Reading a nanobody interface on a DUF2007 protein

The surface this nanobody covers is built from helix, strand and loop, with aromatic and aliphatic side chains lying among charged ones. It belongs to the target, a DUF2007 domain-containing protein from Arachidicoccus soli. All structures and binding effects here are computed rather than measured, so they may be mistaken.

Target sequence: MKDMNNWKIVFNSSIPFEINFVKNYLASEGIETLLQNELTSQIFGNLAVNAKLLVKEEDLEQATKILIEKGYIKN

Starting nanobody: QVQLVESGGGSVQAGGSLRLSCAASGTTSSKYNMGWFRQAPGKEREGVAALFVRAGDIYYADSVKGRFTVSLDNAKNTVYLQMNSLKPEDTALYYCAAWEPPSIDGGLNGRKMYWGQGTQVTVSA

Numbering is sequential along each chain and follows no antibody scheme. A letter joined to a number, such as F17, always means a target residue, while nanobody residues go by position. Each mutant is compared with the parent sequence, the best design so far, which stays in place unless a mutant improves on it.

1. Problem: What follows from swapping D to L at position 57 and I to L at 58 in CDR2, with S to A at 103 and I to D at 104 in CDR3? Solution: Predicted binding is far weaker. In the parent, aspartate 57 forms a salt bridge with K70 and a hydrogen bond to Y72, while isoleucine 104 rests against T64, I68 and I73. Removing a paired charge and putting another against hydrophobic residues could both hurt, but the mutant cannot be placed reliably enough to tell.

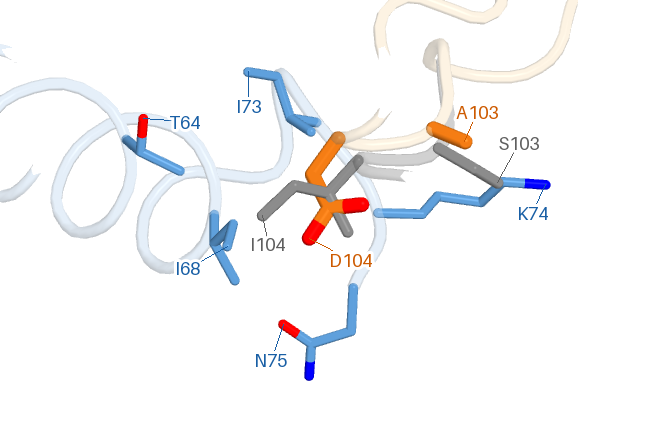
I to D at 104 and S to A at 103 near I68, I73 and K74, with old side chains gray, new ones orange and target residues blue. These views use one predicted model apiece and draw its polar contacts as dashes; only those that persist from model to model count as bonds in the text.

2. Problem: What does P to A at position 101, in CDR3, do? Solution: The swap is predicted to be harmless, though no improvement. Proline leans on I73, whereas alanine only grazes G71 through K74, so the ring seems dispensable.

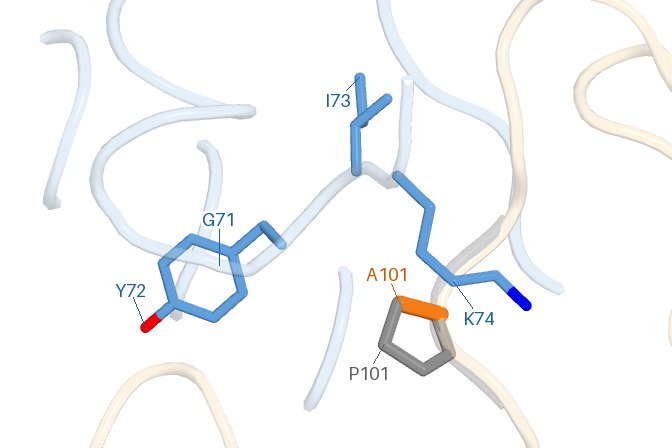
P to A at 101 beside G71 through K74.

3. Problem: How does a mutant fare with N to Y at position 33 in CDR1, F to I at 52 in CDR2, and W to T at 99 and P to S at 101 in CDR3? Solution: It is expected to be a much weaker binder. Tyrosine 33 reaches I15 and F17, and isoleucine 52 keeps its predecessor's partners, but serine 101 loses I73. Threonine 99 gives up tryptophan's contact with F17 and hydrogen bond to E18, a plausible cause, though not an isolated one.

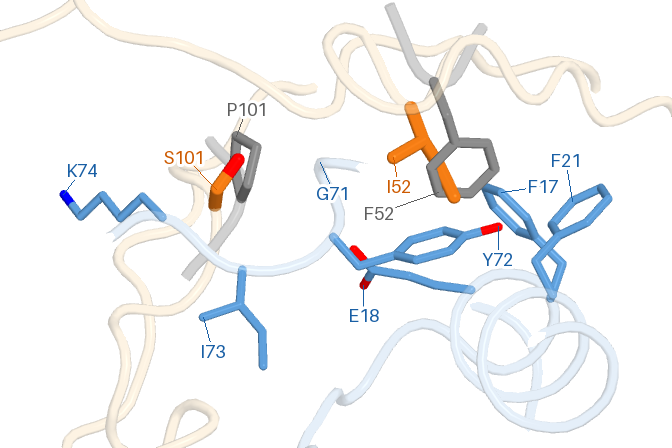
F to I at 52 and P to S at 101, with F17, F21 and Y72.

4. Problem: What about F to L at position 52 with I to M at 58, both in CDR2? Solution: Predicted binding is about the same. Leucine loses F17 but still meets E18, F21 and Y72, and position 58 remains marginal. Position 52 apparently can manage without an aromatic ring.

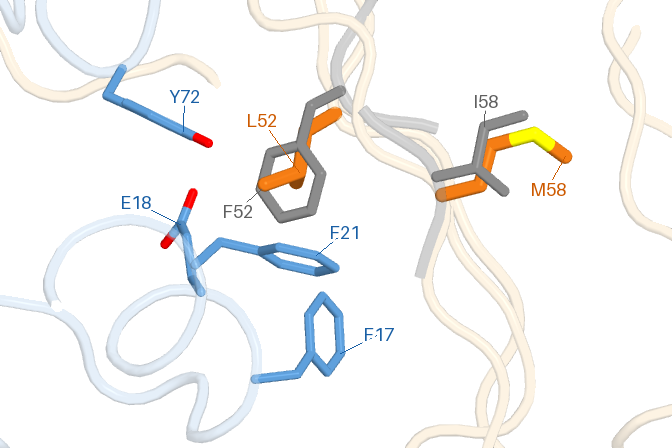
F to L at 52 and I to M at 58 near F17, F21 and Y72.

5. Problem: What comes of F to W at position 52, R to M at 54, S to D at 103 and R to P at 111, across CDR2 and CDR3? Solution: The combination is computed to be unfavorable. Tryptophan 52 gains a hydrogen bond to E18, and aspartate 103 a salt bridge with K74. However, positions 52 and 99 both lose F17, and proline 111 drops arginine's bonds to N12, S13 and E18. No single swap can be blamed.

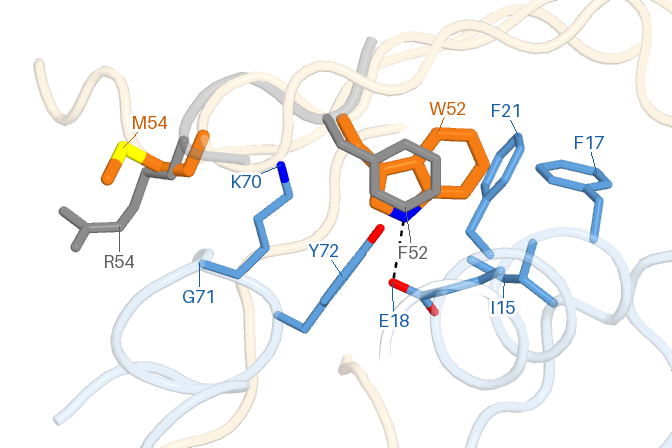
F to W at 52 and R to M at 54 near E18, F21 and G71.

6. Problem: How does G to V at position 107, in CDR3, affect binding? Solution: It is expected to enhance affinity, and the mutant becomes the parent sequence. Glycine has no lasting contact, whereas valine meets V10, F11 and I73, and leucine 108 now reaches I9. Covering this hydrophobic patch probably outweighs the hydrogen bonds to N12 lost at positions 109 and 111.

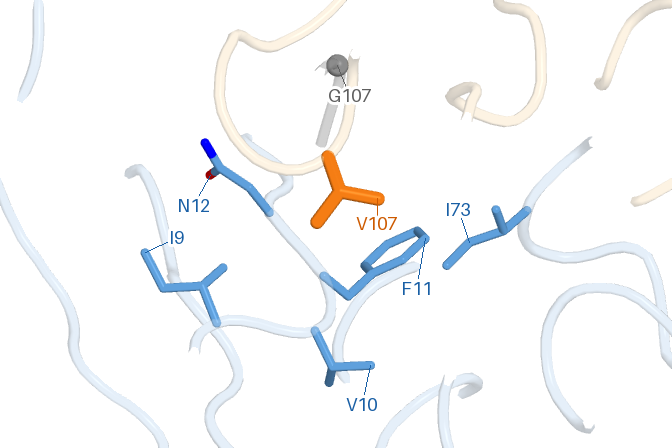
G to V at 107 near V10, F11 and I73, with the old binder laid onto the new pose.

7. Problem: What is the effect of R to T at position 54 in CDR2 with W to M at 99 in CDR3? Solution: The pair is predicted to be very harmful. Threonine still touches G71, but methionine keeps only I15, losing F17 and the hydrogen bond to E18. As in mutant 3, this suggests that tryptophan suits the site by offering both a broad ring and a hydrogen bond donor.

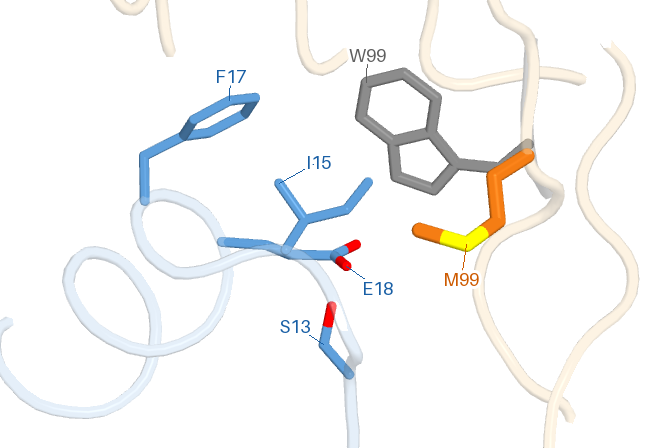
W to M at 99 beside I15, F17 and E18.

8. Problem: And P to T at position 101 with R to P at 111, both in CDR3? Solution: Predicted binding is stronger, so both swaps enter the parent sequence. Threonine adds Y72 to the I73 contact, proline trades the E18 salt bridge for a seat against S13 and I15, and the backbone at 108 bonds to N12. A closer fit may explain the gain, though the credit cannot be divided.

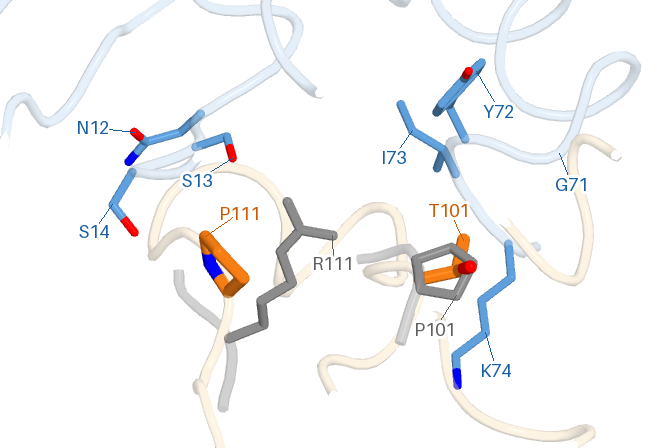
R to P at 111 and P to T at 101, with S13, Y72 and I73.

9. Problem: What does P to L at position 102, in CDR3, bring? Solution: It is expected to reduce affinity. Leucine retains proline's contact with F11 and backbone hydrogen bond with K74, but valine 107 shifts from F11 and I73 to I9 and V10. In this setting the swap may unsettle the loop.

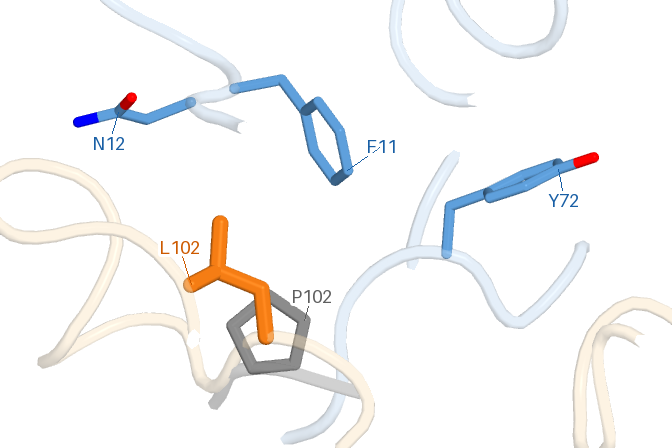
P to L at 102 near F11, N12 and Y72.

10. Problem: What happens with N to G at position 109, in CDR3? Solution: The swap is computed to be neutral. Both residues merely brush N12, so the side chain probably contributes little in this parent.

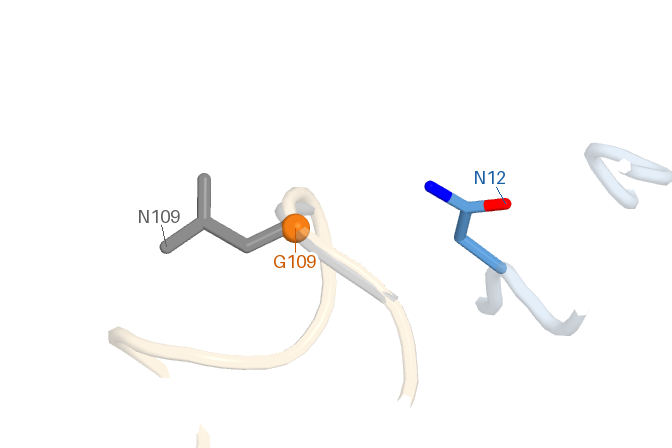
N to G at 109 beside N12.

11. Problem: How do G to P at position 110 and P to R at 111 act together in CDR3? Solution: Predicted binding hardly changes. Position 110 stays marginal, arginine regains its bonds to N12, S13 and E18, and valine 107 loses F11. These polar bonds seem roughly an even trade for proline 111's contacts with S13 and I15.

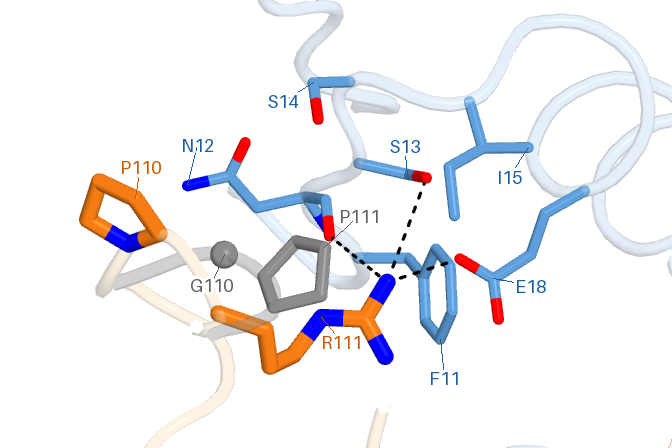
P to R at 111 and G to P at 110 near N12, S13 and E18.

12. Problem: What results from I to T at position 104, in CDR3? Solution: The mutant is expected to bind about as well as its parent. Threonine touches I73 instead of I68 and preserves the backbone hydrogen bond with K74, which may matter more than the size of the side chain.

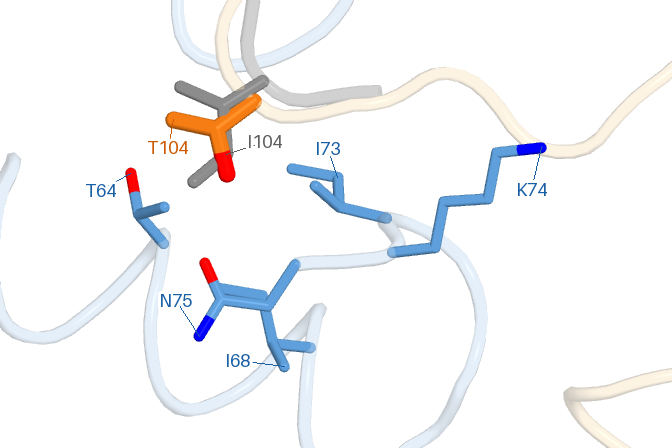
I to T at 104 among I68, I73 and K74.

13. Problem: What about I to V at position 58 with Y to N at 59, in CDR2? Solution: The pair is computed to be strongly unfavorable. Position 58 is peripheral, and asparagine, although still touching F17 and F21, probably covers their rings less well than tyrosine. Framework position 37 also loses F17, position 52 loses F21, and the backbone bond from 55 to K70 disappears.

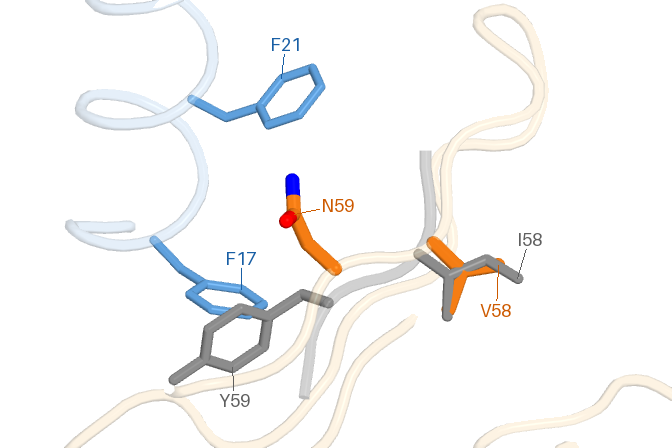
Y to N at 59 and I to V at 58 beside F17 and F21.

14. Problem: What follows from R to N at position 54 and Y to M at 59 in CDR2, with L to H at 108 and M to W at 113 in CDR3? Solution: Predicted binding is much weaker. Asparagine 54 withdraws a positive charge from beside K74, histidine 108 keeps leucine's partners, and positions 59 and 113 add Y72 and S14 respectively. Yet the losses at 37, 52 and 55 recur, hinting that tyrosine 59 steadies this region in a way that even hydrophobic methionine does not.

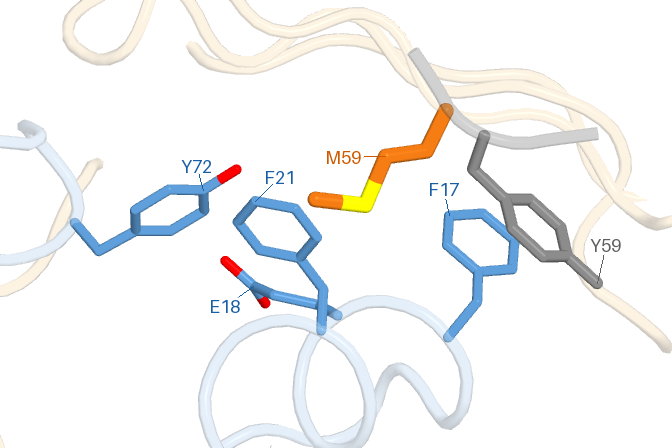
Y to M at 59 near F17, F21 and Y72.

15. Problem: How does a mutant fare with A to G at position 55 in CDR2 and N to S at 109 in CDR3? Solution: It is expected to be a far weaker binder. Alanine nestles against K70, G71 and Y72 with a backbone bond to K70, while glycine only skims K70. Since position 109 stays marginal and tolerates glycine, the lost methyl group and added flexibility at 55 are the likelier cause.

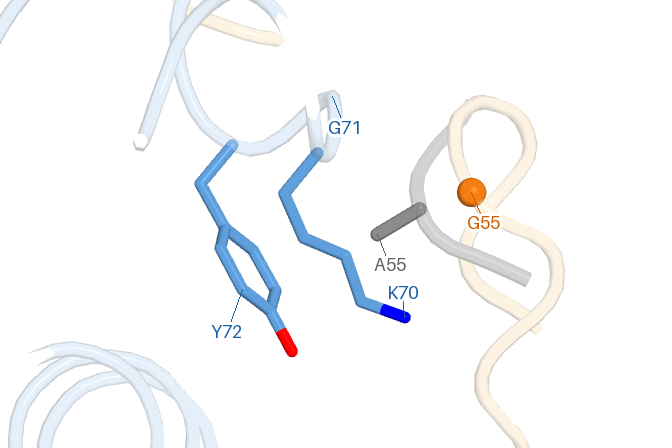
A to G at 55 beside K70, G71 and Y72.

16. Problem: What comes of P to L at position 102, L to G at 108, G to P at 110 and P to R at 111, all in CDR3? Solution: The set is predicted to be helpful and is carried into the parent sequence. Leucine 102 adds N12, glycine 108 gives up I9 but bonds through its backbone to N50 as well as N12, proline 110 meets N50, and arginine 111 pairs with E18. Mutants 9 and 11 show no predicted gain from three of these swaps, so glycine 108 may let the loop accommodate them, although it is never tested alone.

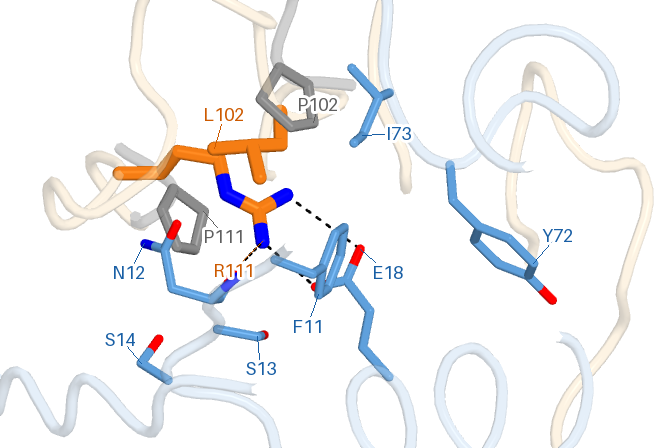
P to L at 102 and P to R at 111 near F11, N12 and E18.

17. Problem: What is the effect of A to V at position 55 in CDR2, with E to Q at 100, V to L at 107 and G to S at 108 in CDR3? Solution: These swaps are expected to reduce affinity. The larger residues at 55 and 107 keep their neighbors, and 107 gains a backbone bond to N12. But the salt bridges from 100 to K74 and from 57 to K70 vanish, along with backbone bonds at 55 and 108. Any of these losses could contribute.

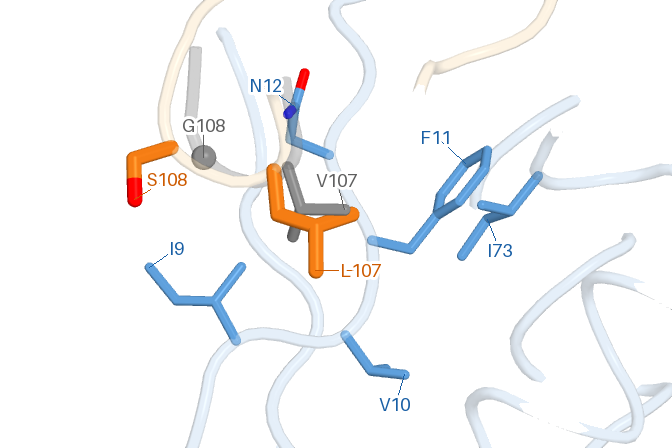
V to L at 107 and G to S at 108 near I9, V10 and N12.

18. Problem: And L to Y at position 102, P to D at 110, K to Y at 112 and M to V at 113, all in CDR3? Solution: The combination is computed to be highly unfavorable. Positions 112 and 113 change little in their contacts, but tyrosine 102 loses F11, N12 and the backbone bond with K74. Aspartate 110 leaves N50 for hydrogen bonds to S13 and S14, landing close to E18. Lost anchoring and repulsion between like charges are both plausible causes.

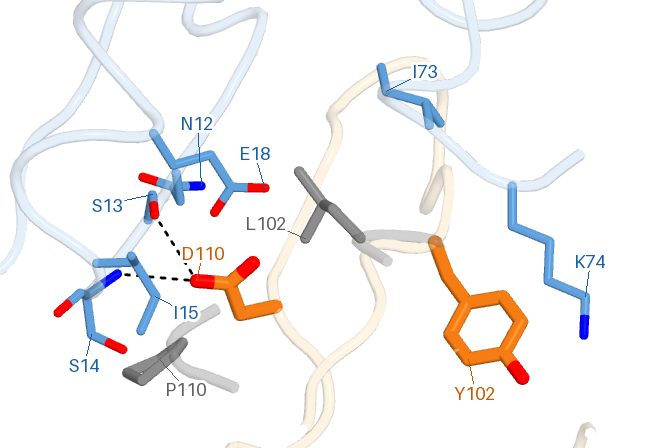
L to Y at 102 and P to D at 110, with N12, E18 and K74.

The best design overall is mutant 16, with predicted binding far stronger than at the start and a confidently modelled interface. It carries P to T at position 101, P to L at 102, G to V at 107, L to G at 108 and G to P at 110, with the original arginine restored at 111.

Final nanobody: QVQLVESGGGSVQAGGSLRLSCAASGTTSSKYNMGWFRQAPGKEREGVAALFVRAGDIYYADSVKGRFTVSLDNAKNTVYLQMNSLKPEDTALYYCAAWETLSIDGVGNPRKMYWGQGTQVTVSA

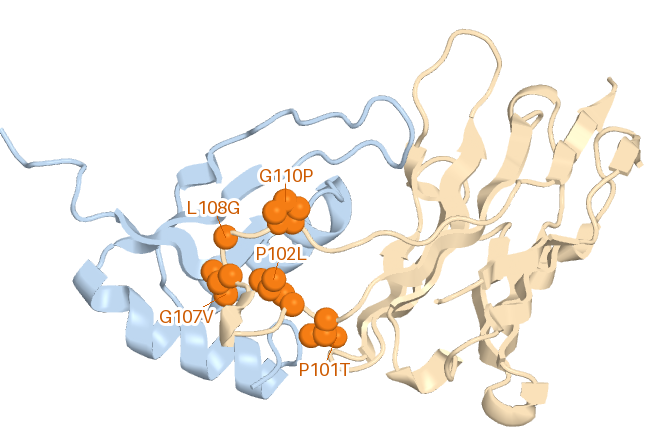
The whole final complex, with the target pale blue, the binder pale orange and side chains that differ from the start as orange spheres.

On this target, the predictions favor hydrophobic cover for I15, F17 and F21, supplied by tryptophan at 99, tyrosine at 59 and phenylalanine or leucine at 52, with tryptophan also bonding to E18. Around K70 and K74, they favor alanine at 55, acidic residues at 57 and 100, and backbone hydrogen bonds from 102 and 104. Along the strand from I9 to N12, they favor valine at 107, the only single swap with a predicted gain. Leucine 102, glycine 108, proline 110 and arginine 111 are favored as a set, while 104 accepts threonine and 109 accepts glycine.

Judging mostly from combined swaps, the predictions argue against replacing the aromatic rings at 59 and 99, trimming 55 to glycine, breaking the salt bridges to the target's lysines, or placing an acid at 104 or 110, near the target's hydrophobic residues and E18 respectively.